# Mutating a minibinder against DnaA

The target was the chromosomal replication initiator protein DnaA from Mesorhizobium sp.

Target sequence (possibly a single domain): MREPWFHILDVTEARGRSIADIASEVALECGVDLCVMRSPLMLDHIVAARDKALARIRQERPDLSSRYVADYFHRDSSTIRHSWRRNGIYRRAA

Starting minibinder: HRRLLVYFDIDGEELEYDVDESNVIKILKALLKRKNRMGKSKESKKVIRKAIKKILYYFDQGKSLEEIPDEDISDKEAEKLVKKYAKKYENQ

All structures and effects on binding described here are computed predictions, plausible but unmeasured.

## 1. R3→S/E14→R

The first candidate, R3→S/E14→R, was predicted to be harmless but no better, and was not kept. In a binder loop, serine retained R3's backbone hydrogen bonds to target V11 and T12 but lost its salt bridge to target D63. On the second strand, reversing E14's charge removed salt bridges to target R81 and R85. A new bridge from binder D18 to target R15 may have compensated.

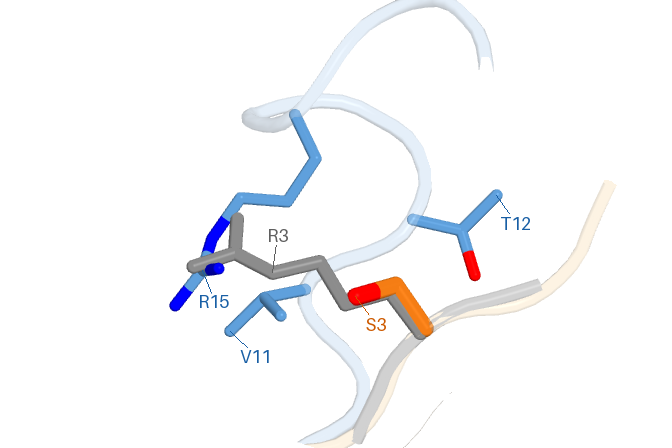
R3→S beside target V11, T12 and R15 (blue), with the old side chain in gray, the new in orange, and the old binder laid onto the new pose. Throughout, dashed lines are the polar contacts of just the one model drawn; the discussion ignores those that don't recur across predictions.

## 2. L5→I/V47→Y

L5→I/V47→Y was inferior to the starting design by the score. On the binder's first strand, isoleucine kept the backbone bond to target L9 and the contact with V11, but no longer lay against target D63 and S65. Binder R3 also lost its salt bridge. On the second helix, tyrosine covered target P4, W5 and F6 as valine had, so the contacts pointed tentatively to position 5.

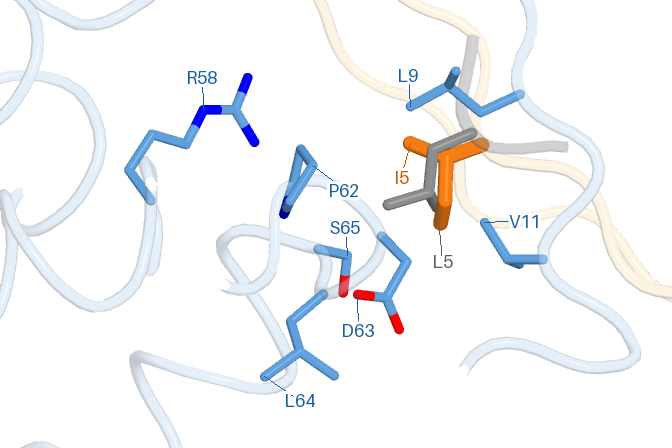
L5→I among target L9, V11, D63 and S65.

## 3. D9→F/A30→S

Predicted binding was about the same with D9→F/A30→S, and the starting design stayed. Phenylalanine on the first strand traded a salt bridge with target R2 for packing against that residue, while preserving the backbone bond and packing with target W5. Binder position 30, on the first helix, had no lasting contact with the target in either form.

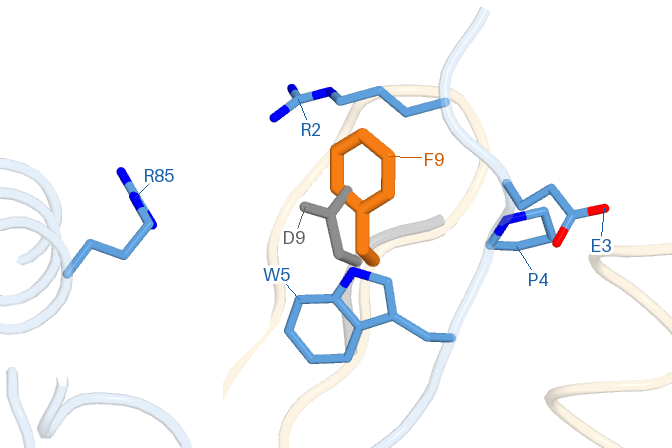
D9→F near target R2, P4 and W5.

## 4. L5→P/E43→D

L5→P/E43→D was predicted to be very harmful. The binder could not be placed reliably, leaving its new contacts unknown. Binder L5 had made a backbone hydrogen bond with target L9, and E43, on the second helix, had rested against target P4. Proline lacks an amide hydrogen and fits strands poorly, so disrupted strand pairing was a plausible cause.

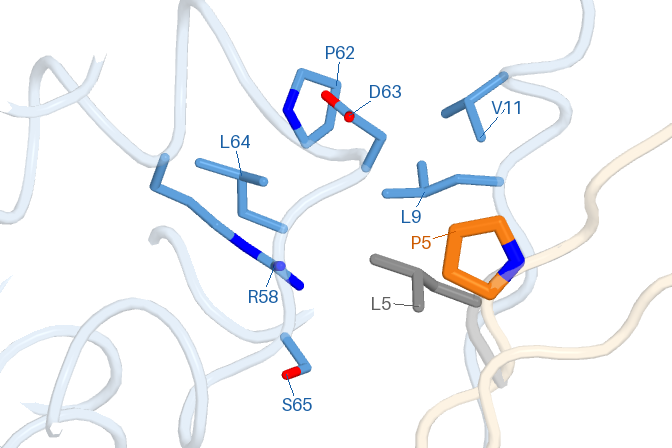
L5→P with target L9, V11, D63 and S65.

## 5. A51→E/Y58→N

The candidate carrying A51→E/Y58→N was predicted to bind more weakly, and its position on the target was uncertain. Both sites lay on the binder's second helix, where A51 had touched target F6 and Y58 had hydrogen-bonded to target D10 and T12. Glutamate may have been too large or too charged beside the aromatic ring, and asparagine too short to replace tyrosine.

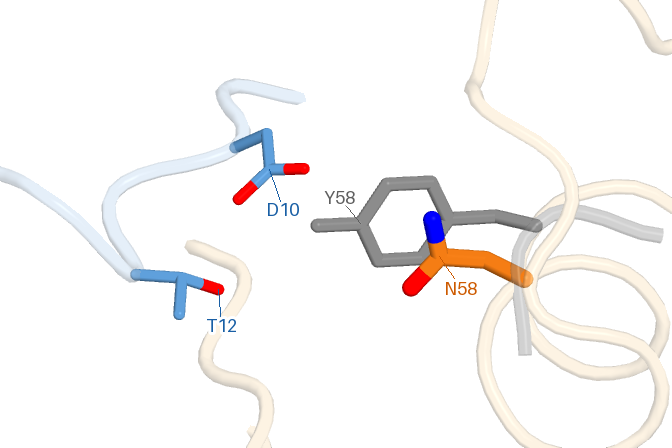
Y58→N with target D10 and T12.

## 6. R2→N/V6→Q

By the score, R2→N/V6→Q was far inferior. No dependable binding arrangement emerged. Binder R2, in a loop, had only grazed target T12, whereas V6 on the first strand had packed against target I8. Replacing that compact, strand-favoring hydrophobe with a longer polar residue seemed the likelier problem.

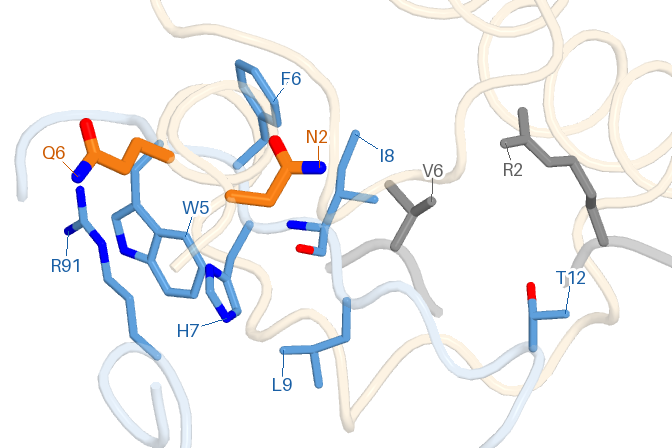
V6→Q and R2→N near target F6, I8 and T12, with the variant laid onto the earlier design's pose.

## 7. L4→I/A51→P

Much weaker binding was predicted for L4→I/A51→P, again without a trustworthy placement. Binder L4, on the first strand, had lain against target I8 and D10, and A51 against target F6. Proline could have distorted the second helix, although the altered branching at position 4 may also have mattered.

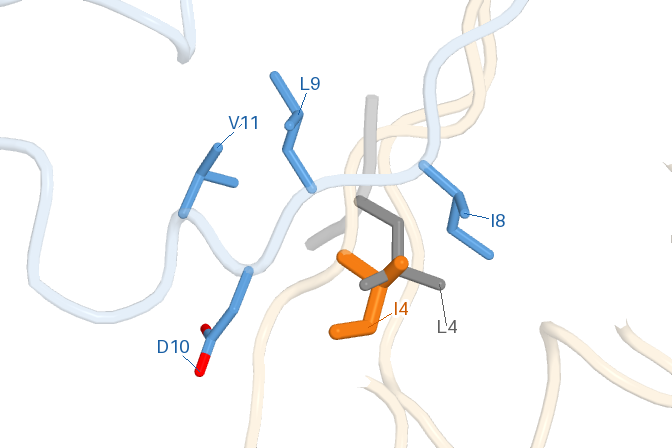
L4→I alongside target I8, L9, D10 and V11.

## 8. Y7→E/F8→M

Y7→E/F8→M was predicted to be helpful, and this candidate became the best design so far. On the first strand, Y7 had packed against target W5, R58 and Y90 and hydrogen-bonded to R58. Glutamate formed a salt bridge with that arginine, keeping the W5 contact and the backbone bond to target H7. Methionine took over phenylalanine's packing on target F6.

The new charge pair may have outweighed the accompanying loss of contacts between binder R3 and target D63, but neither mutation was tested alone.

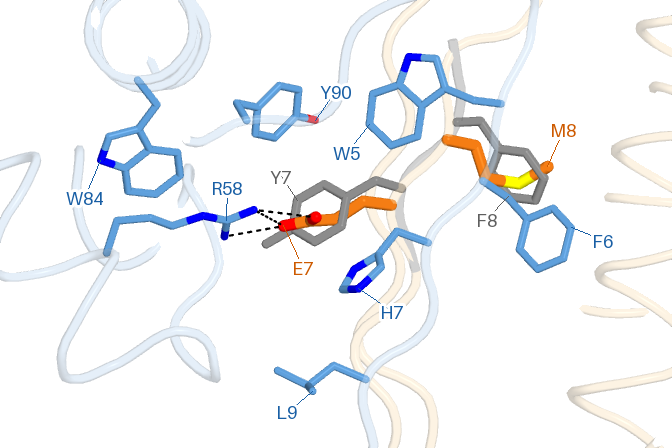
Y7→E/F8→M among target W5, F6, H7, R58 and Y90.

## 9. R3→K/A51→S

Adding R3→K/A51→S gave a candidate predicted to bind more tightly, and both mutations were carried forward. Lysine kept the loop's contacts with target V11 and T12 and added a bond between its backbone and that of T12. Serine, nearly as small as alanine, still fitted against target F6. Elsewhere, binder D18 gained a hydrogen bond to target S65, while binder K54 lost contact with F6. The added bonds may explain the gain, though it could not be assigned to either mutation.

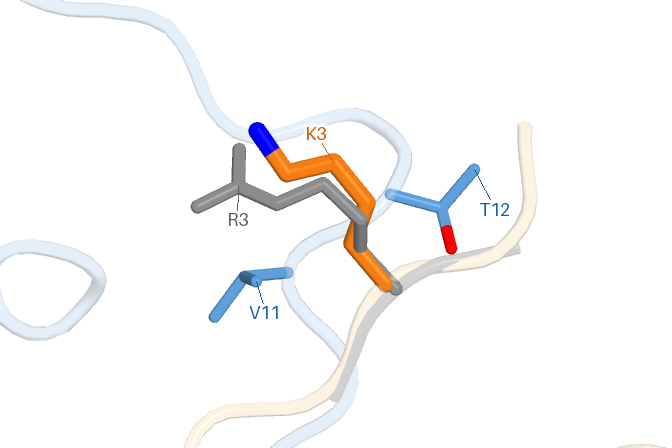
R3→K next to target V11 and T12.

## 10. L5→F/K54→R

L5→F/K54→R was far inferior to the best design so far by the score. Phenylalanine kept leucine's contacts and also reached target V11 and R91, while arginine on the second helix touched target F6 as well as I8. However, binder E16 lost its hydrogen bond to the backbone of target R67, and binder D18 its bond to target S65. The bulky ring may have disturbed the neighboring second strand.

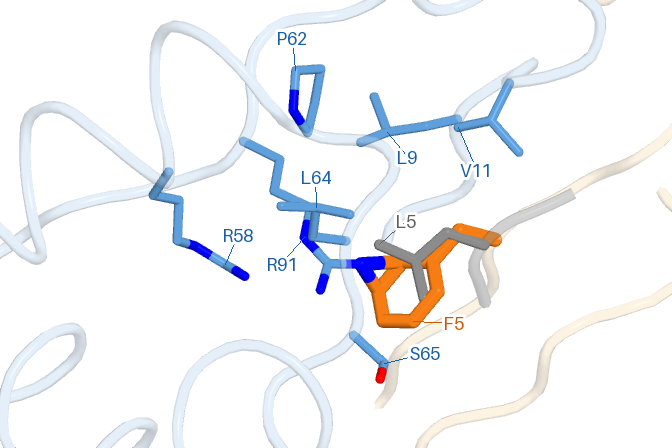
L5→F among target L9, V11, S65 and R91.

## 11. L4→I/V6→A

The pair L4→I/V6→A was predicted to be strongly harmful. Isoleucine packed against target I8 and L9 instead of I8 and D10, and alanine scarcely reached I8, where valine had packed. The bond from binder D18 to target S65 also disappeared. A poorer fit around target I8 was a reasonable explanation, with either mutation potentially responsible.

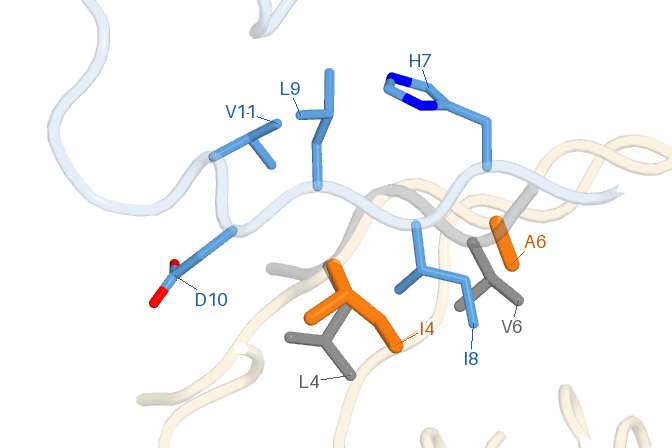
L4→I/V6→A across from target H7, I8, L9 and D10.

## 12. V6→L/D18→H

With V6→L/D18→H, the binder was predicted to bind much more weakly. Leucine touched target F6 in addition to I8. On the second strand, histidine rested against target S65 without aspartate's hydrogen bond. Binder L5 also lost its packing on S65, and binder E16 its bond to the backbone of target R67. Extra hydrophobic contact apparently did not make up for loosening this polar patch.

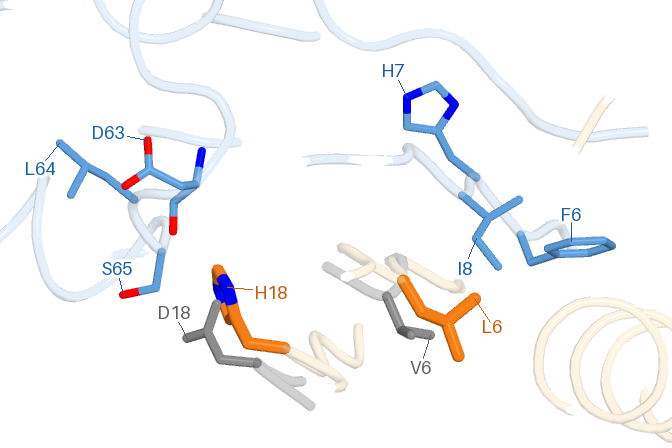
V6→L/D18→H with target F6, I8 and S65.

## 13. E14→K/L15→Y

E14→K/L15→Y, both on the second strand, came out far inferior by the score. Binder E14 had formed salt bridges with target R2, R81 and R85; lysine lost them and put a positive charge near R85. Tyrosine lost leucine's faint contact with target Y90, and binder D9 lost its bridge to target R2. Repulsion may have contributed, but arginine at position 14 had been tolerated in candidate 1, in a different background, so charge alone did not explain the result.

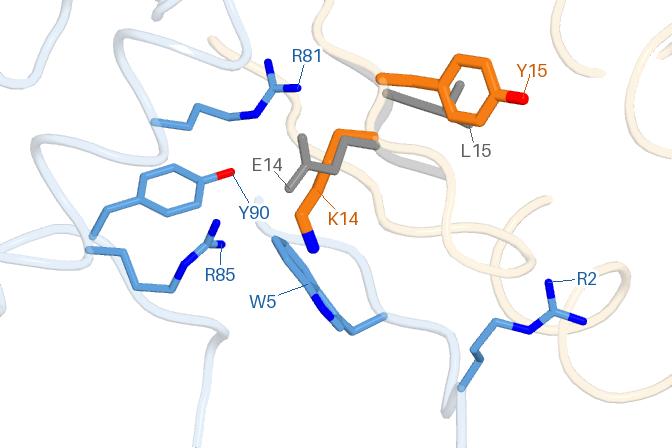
E14→K/L15→Y near target R2, R81, R85 and Y90.

## 14. R2→H/L5→Y

R2→H/L5→Y was predicted to weaken binding greatly. Histidine in the binder's loop only brushed target T12, as arginine had. Tyrosine added contacts with target V11 and R92, but the hydrogen bonds from binder E16 to target R67 and from binder D18 to target S65 were lost. Phenylalanine had been accompanied by the same losses, strengthening the inference that an aromatic ring fitted poorly at position 5.

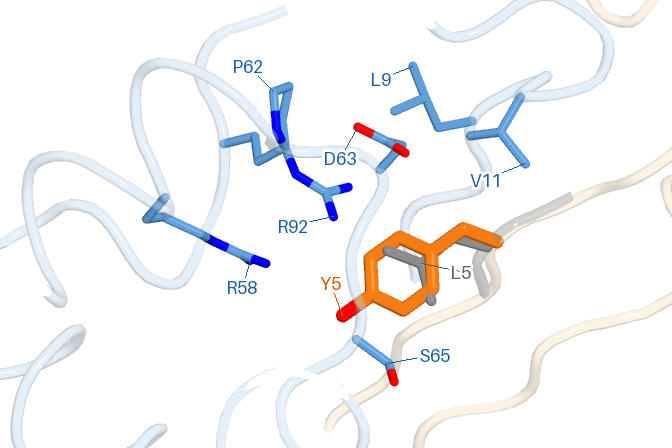
L5→Y among target L9, V11, S65 and R92.

## 15. I27→V/L65→M

I27→V/L65→M was superior by the score and became the best design so far. Binder position 27, on the first helix, made no persistent target contact before or after. In a loop, methionine touched only target I8, where leucine had also touched L9 and D10. Meanwhile, the backbone of binder G12 gained a hydrogen bond to target R2, and binder K54 regained contact with target F6. The mutated residues' own contacts did not explain the improvement, which may have been indirect.

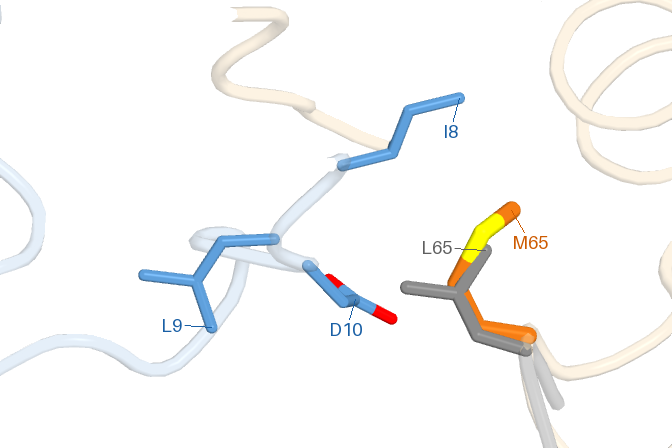
L65→M beside target I8, L9 and D10.

## 16. M8→E/D9→A

M8→E/D9→A was predicted to be very harmful and was not kept. Glutamate still lay against target F6, but brought a charge to that hydrophobic ring. Alanine kept the contacts with target W5 but lost the salt bridge to target R2, and binder G12's bond to that arginine also vanished. Losing the bridge had been tolerated in candidate 3, which cast suspicion on position 8, although alanine also lacked the packing on the arginine that phenylalanine had supplied.

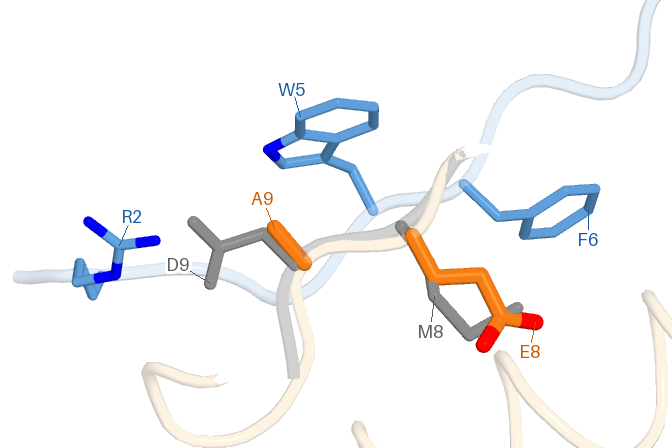
M8→E/D9→A with target R2, W5 and F6.

## The final design

Candidate 15 was the best overall, carrying R3→K/Y7→E/F8→M/I27→V/A51→S/L65→M. It was far superior to the starting design by the score, and its interface was predicted with confidence.

Final sequence: HRKLLVEMDIDGEELEYDVDESNVIKVLKALLKRKNRMGKSKESKKVIRKSIKKILYYFDQGKSMEEIPDEDISDKEAEKLVKKYAKKYENQ

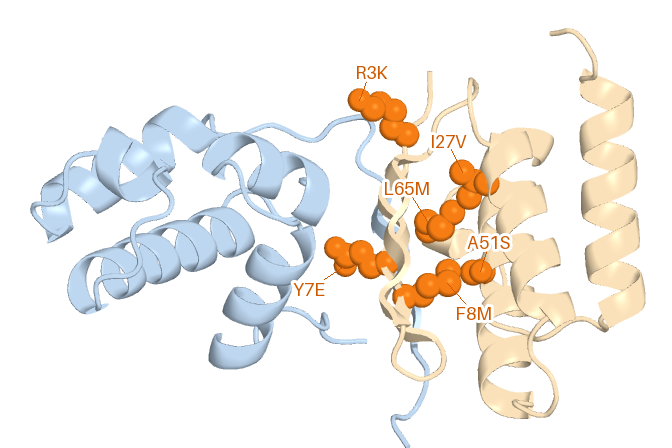
The whole final complex, with the target in pale blue, the binder in pale orange and side chains that differ from the start as orange spheres.

## What this target wants from a binder

The predictions favored a binder that paired its backbone with the target's strand, with binder positions 3, 5, 7 and 9 bonded to target V11, L9, H7 and W5. Around target F6 and I8, they favored the hydrophobic binder side chains L4, V6, M8, V47 and M65, supported by K50, K54 and a small residue at 51. Leucine fared best at position 5, beside target D63 and S65.

Around this core, the favored design used acidic residues: binder E7 against target R58 and R92, D9 against target R2, and E14 against target R81 and R85, although the latter two were each replaced once without a net predicted cost. Binder E16 and D18 hydrogen-bonded to the target's S65–R67 stretch, and binder Y58 to target D10 and T12.

The predictions argued against proline in the pairing strand or second helix, isoleucine at 4 or 5, aromatic rings at 5, a smaller, larger or polar residue at 6, and glutamate facing target F6. Because every candidate carried two mutations, these preferences for individual positions remained inferences.